Tuning an antibody against a DUF2218 domain

An arginine on a helix of the target, a DUF2218 domain-containing protein from Roseobacteraceae, meets both chains of the starting antibody Fv at once. Every structure and outcome here comes from a prediction model, with nothing measured at the bench.

Target: MRADTTAQGVADTKMASRYLQQLCKHWSHKAETAFDAEKGTIVFESGESVSLKAAFDQLHVEVTTKDSAGLDPFCKVVAEHLERFGFREDFSVTWQTV

Starting Fv: VH: QVQLQESGPGLVKPSETLSLTCTVSGGSISSDLFDWGWIRQPPGKGLEWIGSIESMGFPQYNPSLKSRVTISVDTSKNQFSLKMNSMTAADTAVYYCARTGDGSKPLDRRALFGSLEYWGQGTLVTVSS VL: QSALTQPPSVSGAPGQRVAISCTGSSADTEGGDYIHWYQQLPRTAPKLLIYGNSKRPSGVPDRFSGSQSGTSASLVITGLQPEDEADYFCQSYDIDEERYVFGTGTKVTVL

Structure prediction before any mutation:
Amino acid sequence: MRADTTAQGVADTKMASRYLQQLCKHWSHKAETAFDAEKGTIVFESGESVSLKAAFDQLHVEVTTKDSAGLDPFCKVVAEHLERFGFREDFSVTWQTV
Amino acid sequence: QVQLQESGPGLVKPSETLSLTCTVSGGSISSDLFDWGWIRQPPGKGLEWIGSIESMGFPQYNPSLKSRVTISVDTSKNQFSLKMNSMTAADTAVYYCARTGDGSKPLDRRALFGSLEYWGQGTLVTVSS
Amino acid sequence: QSALTQPPSVSGAPGQRVAISCTGSSADTEGGDYIHWYQQLPRTAPKLLIYGNSKRPSGVPDRFSGSQSGTSASLVITGLQPEDEADYFCQSYDIDEERYVFGTGTKVTVL
């Protein structure tokens, strides 16, 4: 069976740009980050990366890991952080099955 | 149920480094996203947040103390620790460790986010020659 | 960002109502940060009393209530009892700066 090293998630929110910038700022001391109000990237030395895009009513998230075994745990980490920033609303990340 | 216990010296000389450890039992420091914090209270005064560290090892510090504070996690011992350099008499206080709530709980429990749910008993640290 | 301001002390006779203000909490256009309240009995660690502005943990009597409006929050104790004599702190978490902020503290005296 082939196993993926990339996952895509979507969260419905009108605060997508805010959460994107909060996540990038949160990890800026531990990872290479680049972001603006519409897009962001986070690259860890351990090989994980996150790509974020803010739309008017959605936050799009792409997670890449070094191997497939690390993918689900890292998706959980990313979703939990975004949902922490989104604590004021009913906000959750839905990961898309491949 | 989670329990926290501070340990370390009760007496520190001026200019030396304070080192405290919080031992966590009844739960794993690394299993879920929590903040693990250090708070202090000078005798007869209010509470001051020193800093915290999330389960993944990312610390945050009170800006007024940041230059002399380090917080770290030892997952193999289920502990987190505080180091504070250049201690002065003004640093005499009771030091608490605490675990904060998380925002991943169901909506009816989300109101716990940013609270300090569990506290250690506290340890008095006196800075004196 | 800035410290939360509380009155240094309030007092009341048994059975009376006291209120403690907590001022300076930030609110964004989508809502404010939660205010949490702690009771600290003499020589003990603080104990969570009210969370999320107004919710009570199990075991906290309903004579303790909390509310929040704008940059101000309030803890109300009705039916004041001698065991309520303690220090009370409000606290918020600033999600934008990722900081825990405590109020200045209020001593409640039961006359």
């Amino acid at each position: 069976m082939r196993a993926d090293t990339t996952a895509q998630g979507v969260a419905d929110t009108k605060m997508a740009s805010r959460y994107l910038q909060q996540l990038c700022k949160h990890w800026s001391h531990k990872a290479e980050t680049a972001f603006d109000a519409e897009k962001g990237t986070i690259v860890f030395e351990s090989g994980e990366s996150v790509s974020l895009k803010a739309a008017f009513d959605q936050l799009h998230v792409e997670v890449t890991t070094k191997d497939s075994a690390g993918l689900d745990p890292f998706c959980k980490v990313v979703a939990e952080h975004l949902e922490r920033f989104g604590f004021r609303e009913d906000f959750s990340v839905t990961w898309q099955t491949v | 149920q989670v329990q926290l216990q501070e340990s370390g010296p009760g007496l520190v000389k001026p200019s030396e480094t304070l080192s405290l450890t919080c031992t966590v039992s009844g739960g794993s420091i690394s299993s879920d996203l929590f903040d693990w914090g250090w708070i202090r209270q000078p005798p007869g005064k209010g509470l001051e947040w020193i800093g915290s560290i999330e389960s993944m090892g990312f610390p945050q510090y009170n800006p007024s103390l940041k230059s002399r504070v380090t917080i770290s996690v030892d997952t193999s011992k289920n502990q987190f620790s505080l180091k504070m350099n250049s201690m002065t008499a003004a640093d005499t206080a009771v030091y608490y460790c605490a675990r904060t709530g998380d925002g991943s709980k169901p909506l009816d429990r989300r109101a716990l986010f940013g609270s300090l749910e569990y506290w250690g008993q506290g340890t008095l640290v006196t800075v004196s020659s | 960002q800035s410290a939360l301001t509380q009155p240094p002390s309030v007092s009341g006779a048994p059975g009376q109502r006291v209120a403690i203000s907590c001022t300076g909490s930030s609110a964004d256009t989508e809502g404010g940060d939660y205010i949490h309240w702690y009771q600290q009995l003499p020589r003990t660690a603080p104990k969570l009393l009210i969370y999320g502005n107004s919710k009570r943990p199990s075991g906290v009597p309903d004579r303790f209530s909390g509310s929040q409006s704008g940059t101000s929050a309030s803890l109300v104790i009705t039916g004041l009892q001698p065991e309520d004599e303690a220090d009370y702190f409000c606290q918020s978490y600033d999600i934008d700066e990722e900081r825990y902020v405590f109020g200045t503290g209020t001593k409640v005296t039961v006359l």

Numbering runs sequentially along each chain. Antibody residues are marked heavy or light, and unmarked residues belong to the target. The arginine is R84, which forms a salt bridge with heavy D35, hydrogen-bonds to light Y93 and lies against heavy F113. Nearby are a loop carrying F87 and R88 and a helix carrying H26, W27 and K30. Each round mutates the current lead and is compared with it.

1. What happens with light G32A + light I95V? The design ranks worse, and the model cannot place it reliably. In the lead, the backbone of light G32 in CDR-L1 hydrogen-bonds to R88, while light I95 in CDR-L3 rests on F85 and F87. Alanine may restrict the loop, and valine offers those rings less surface.

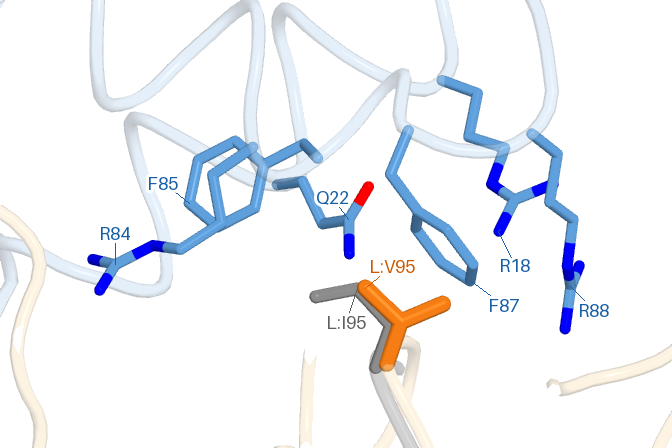
Light I95V near F85 and F87, with the old side chain gray, the new one orange and target residues blue. In every panel, a dashed line is a polar contact in that particular model; some don't hold up in repeat predictions, and the text doesn't count them.

2. How does heavy L33V + light Y100Q fare? It ranks far worse, with its pose uncertain. Heavy L33 in CDR-H1 lies against E80 and H81, which a shorter valine may struggle to reach. Light Y100 has no consistent target contact, though it could support the loops.

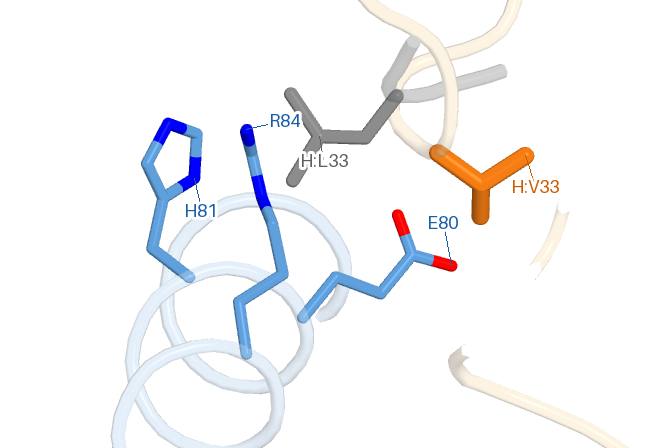
Heavy L33V beside E80, H81 and R84.

3. What about heavy G57W + light D96Y? The ranking is far worse, and no dependable pose emerges. Tyrosine cannot reproduce light D96's salt bridge with R18 and may lose its hydrogen bond to Q22. Tryptophan also adds bulk where heavy G57, in CDR-H2, only grazes K30.

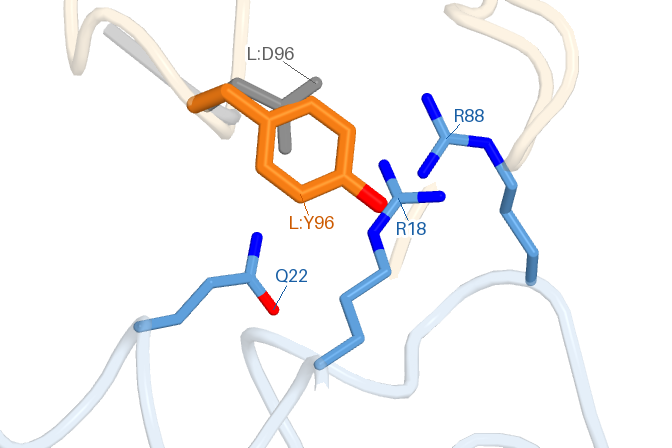
Light D96Y near R18, Q22 and R88, with the variant overlaid on the earlier pose.

4. Where does heavy L107E + light G31E land? It ranks worse. Heavy position 107 stays clear of the target, and light position 31 brushes R88 as either residue. Heavy F58 loses its contact with W27, but the mutated sites offer no direct explanation.

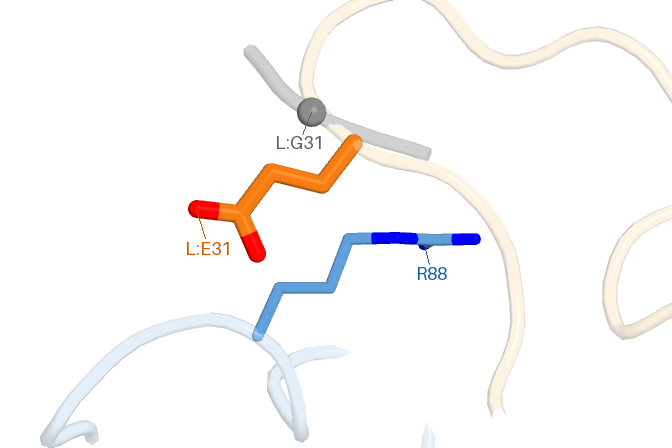
Light G31E next to R88.

5. What comes of heavy D32G + heavy A111L? This pair ranks better and becomes the current lead. Heavy D32 sat close to the like-charged E80, so glycine, which makes no lasting contact, plausibly relieves a repulsion. Neither alanine nor leucine at heavy 111 in CDR-H3 touches the target consistently here, and the two contributions cannot be separated.

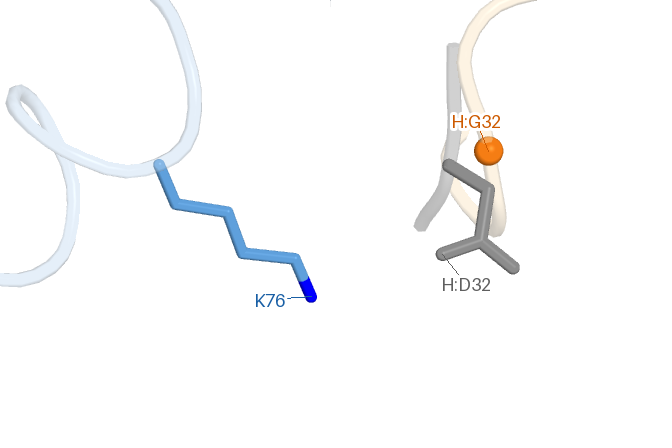
Heavy D32G with K76.

6. How does heavy L33N + light E98S compare? It ranks far worse and cannot be placed with confidence. A polar amide replaces the leucine lying on E80 and H81. Serine is probably too short to copy light E98, which both leans on and hydrogen-bonds to H26.

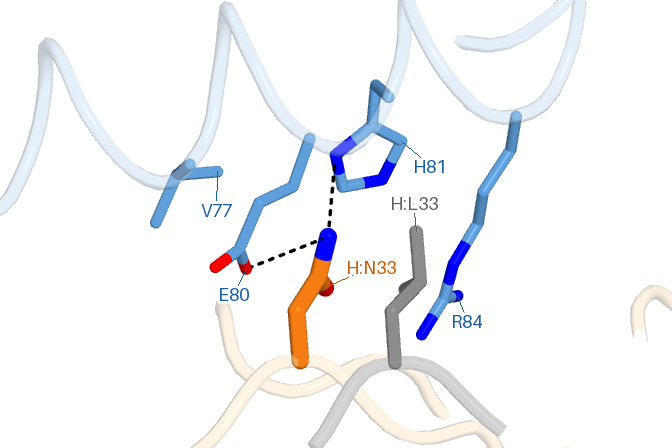
Heavy L33N among V77, E80, H81 and R84.

7. What does heavy G57K + light D33L do? The result ranks far worse, with no trustworthy pose. The backbone of heavy G57 hydrogen-bonds to K30 in this lead, so lysine could bring two positive charges together. Leucine, meanwhile, cannot keep light D33's salt bridge with R88.

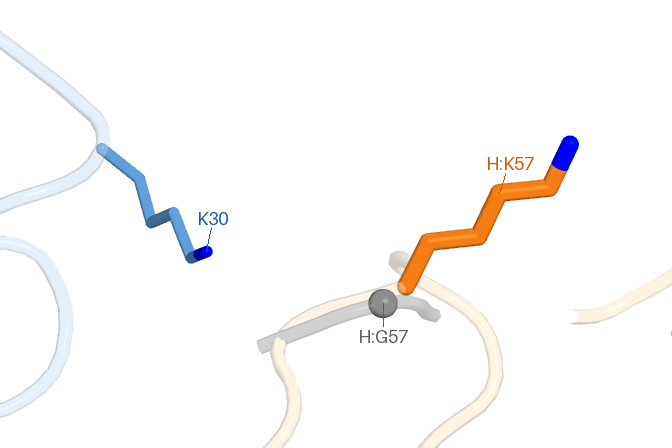
Heavy G57K beside K30.

8. And light Y93F + light E98D? This design ranks far worse, its placement unresolved. Phenylalanine lacks the hydroxyl that light Y93 offers R84, and aspartate has less reach toward H26 than glutamate. Both mutations look conservative, but hydrogen bonds depend on having the proper atom at the proper distance.

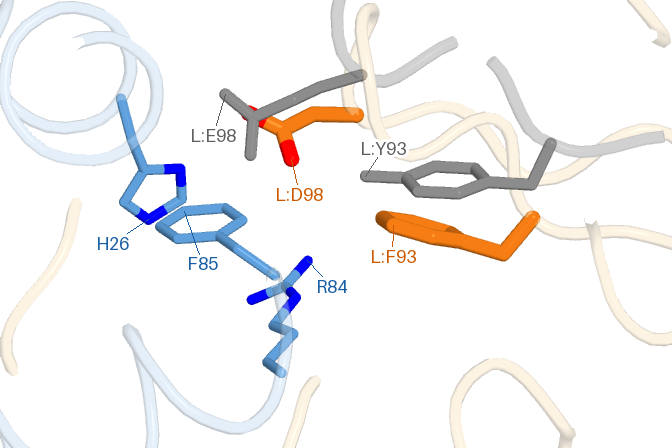
Light E98D and light Y93F near H26, R84 and F85.

9. What follows from heavy F58G + light G31E? The pair ranks better and is carried forward. Heavy F58 lay against W27, H29, K30 and F44, whereas glycine makes a backbone hydrogen bond to H29. Light E31 gains a backbone bond to R88, and heavy M56 gains one to W27. Heavy E54 stops resting on H81, and light D28 loses a salt bridge with R18. Removing the ring may let CDR-H2 settle differently. Light G31E also appeared in round 4, so its value may depend on its companions.

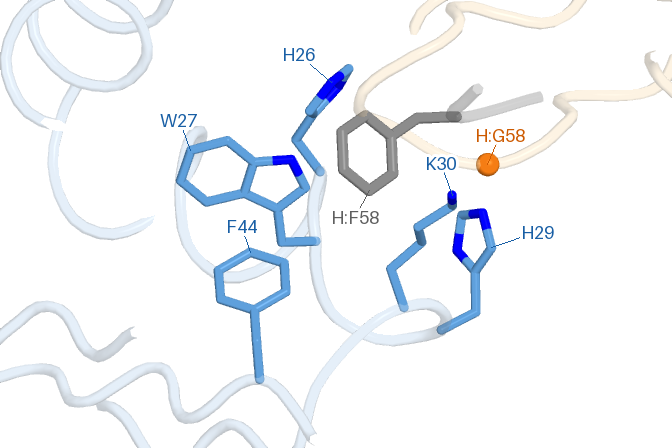
Heavy F58G with H26, W27, H29, K30 and F44.

10. How does heavy Q60D + heavy R110F turn out? It ranks far worse. Heavy position 60 loses a glancing touch on H29. At heavy 110, phenylalanine keeps the arginine's contact with F87 and adds E83, so lost packing there is not the explanation. Both mutations make the antibody more negative, which may suit the acidic E83, E89 and D90 poorly.

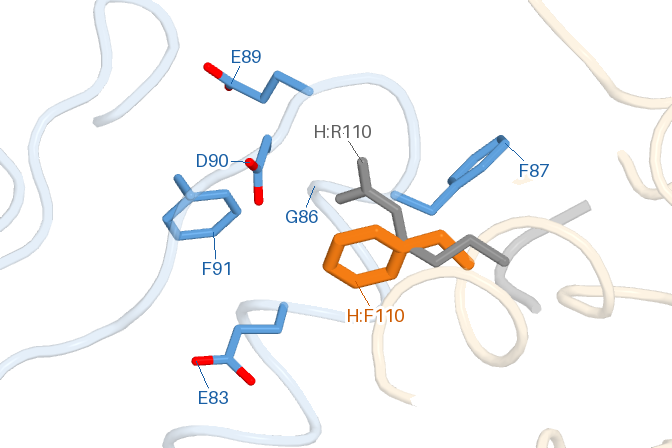
Heavy R110F near E83, F87, E89 and D90.

11. What is the effect of heavy S104R + heavy L112I? The design ranks far better and takes over as the current lead. Where serine made no regular contact, heavy R104 in CDR-H3 forms a salt bridge with E83. Heavy position 112 stays off the target. Heavy L33 moves from H81 onto K76 and V77 and gains a backbone hydrogen bond to R84, while the links from heavy D35 to R84 and heavy M56 to W27 disappear. The new charge pair is the likeliest cause, though it is not tested alone.

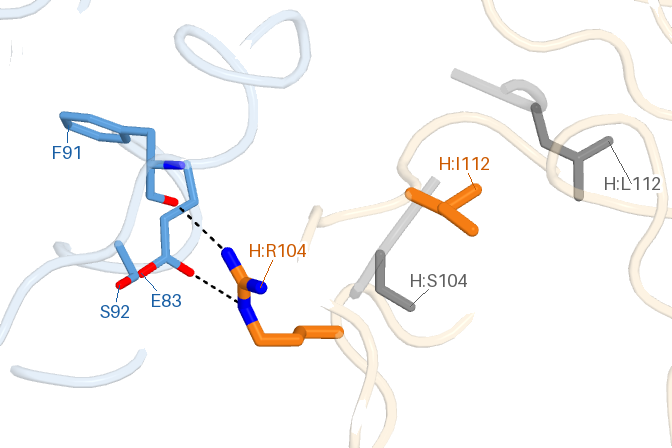
Heavy S104R and heavy L112I with E83 and F91.

12. What results from heavy P59A + heavy R104K? It ranks worse. Lysine keeps the charge but not the bridge to E83, suggesting that arginine's reach and forked tip matter. Heavy position 59 makes no direct contact, but losing proline could loosen CDR-H2. Heavy S55 gives up its backbone bond to K30, and heavy L111 leaves E80 and E83, where it now sits in the lead.

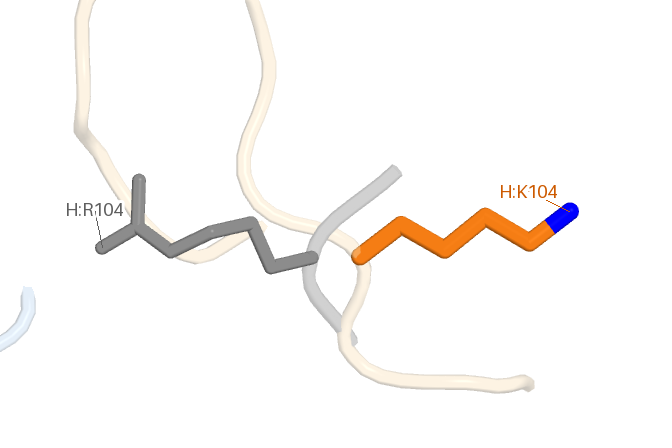
Heavy R104K, with the old binder overlaid on the new pose and no target residue close enough to draw.

13. Where does heavy M56D + light E30Y rank? Worse than the current lead. Heavy M56 nestles against F44 and F74, while aspartate only skims W27, K30 and F44. A short, charged side chain is probably a poor match for that aromatic patch. Light position 30 has no stable contact either way.

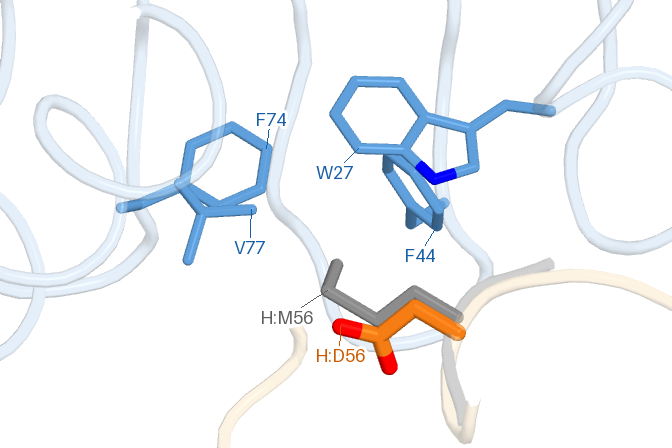
Heavy M56D among W27, F44, F74 and V77.

14. How about light D28E + light Y34E? This one ranks far worse. Light Y34 in CDR-L1 rests on F87, but glutamate hardly reaches F87 or R88, and heavy L33 slips off K76 and V77. Light position 28 stays off the target, making the lost ring the stronger suspect.

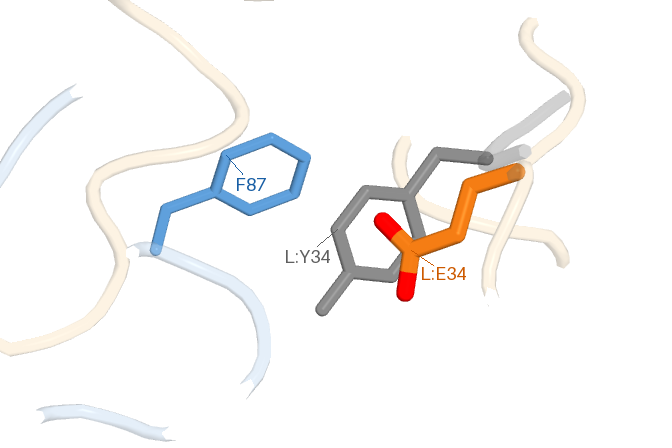
Light Y34E near F87, with the old binder overlaid on the new pose.

15. What does heavy R104E + light D28N bring? A worse ranking. Reversing the charge removes the bridge to E83, and heavy L111 again leaves E80 and E83. Heavy R109 finds a salt bridge with E80, apparently without making up the loss. Light position 28 still makes no steady contact.

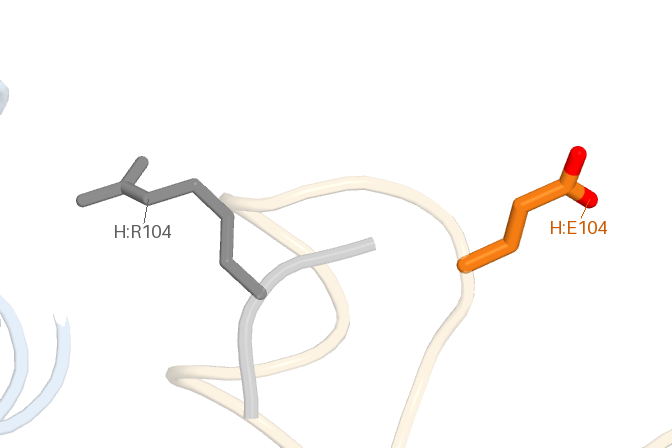
Heavy R104E, with the old binder overlaid on the new pose and no target residue within drawing range.

16. What happens with heavy G32Q + heavy L33E? The pair ranks worse. Glutamine settles on V77, which glycine only grazed. Glutamate, however, gives up leucine's hold on K76, V77 and E80 and its backbone bond to R84, keeping just faint contact with E80 and R84. An acid beside E80 may recreate the repulsion suspected in round 5.

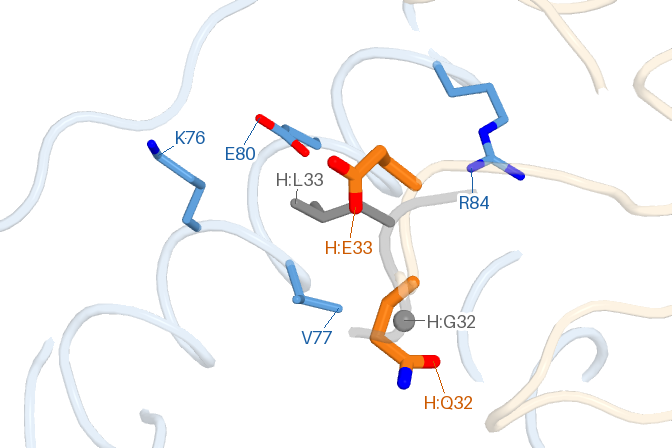
Heavy L33E and heavy G32Q with K76, V77, E80 and R84.

17. How does heavy R109D + light D28G fare? It ranks far worse. Heavy R109 lies against D90, whereas aspartate makes no lasting contact, plausibly because like charges repel. Heavy R110 picks up E83 and F91, but heavy L111 loses E80 and E83. Light position 28 is off the target before and after, although glycine could loosen its loop.

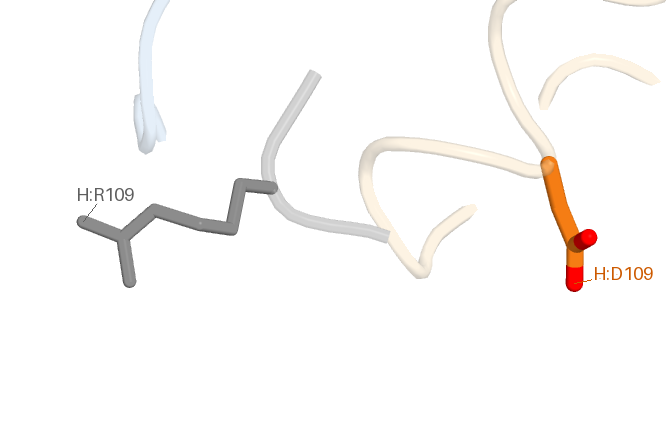
Heavy R109D, with the old binder overlaid on the new pose and no target residue near enough to show.

The best design is the one from round 11, which ranks far better than the start and has a confidently predicted interface. It carries heavy D32G + F58G + S104R + A111L + L112I and light G31E.

Final Fv: VH: QVQLQESGPGLVKPSETLSLTCTVSGGSISSGLFDWGWIRQPPGKGLEWIGSIESMGGPQYNPSLKSRVTISVDTSKNQFSLKMNSMTAADTAVYYCARTGDGRKPLDRRLIFGSLEYWGQGTLVTVSS VL: QSALTQPPSVSGAPGQRVAISCTGSSADTEEGDYIHWYQQLPRTAPKLLIYGNSKRPSGVPDRFSGSQSGTSASLVITGLQPEDEADYFCQSYDIDEERYVFGTGTKVTVL

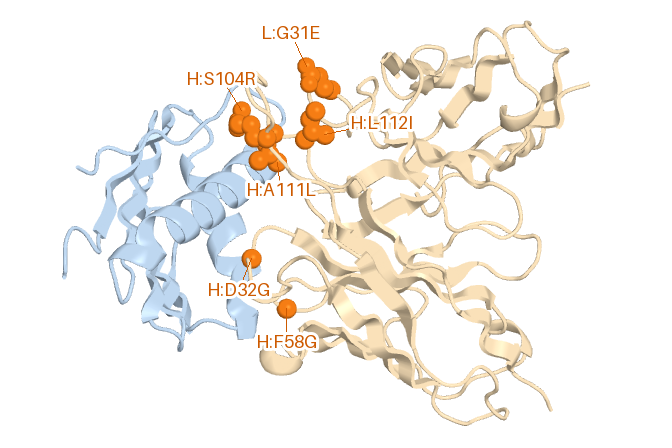
The final complex, with the target pale blue, the binder pale orange and side chains that differ from the start as orange spheres.

So what does this target want? The predictions favor arginines in CDR-H3 facing its acidic side: heavy R104 at E83, and heavy R109 and R110 around E89 and D90. Acids belong opposite its histidines and arginines, with heavy E54 at H26, H81 and R84, light E98 at H26 and light D33 at R88.

Between those polar contacts, the predictions favor hydrophobic or aromatic side chains: heavy L33 along K76, V77 and E80, heavy M56 on F44 and F74, heavy L111 and F113 against R84, and light Y34 and I95 on F87. Glycine appears to suit heavy 32, 57 and 58.

Avoid acids near E80, E83 and D90, charges in place of hydrophobic packing, and shortened side chains at established contacts. Because the mutations all come in pairs, each single-position preference remains an inference.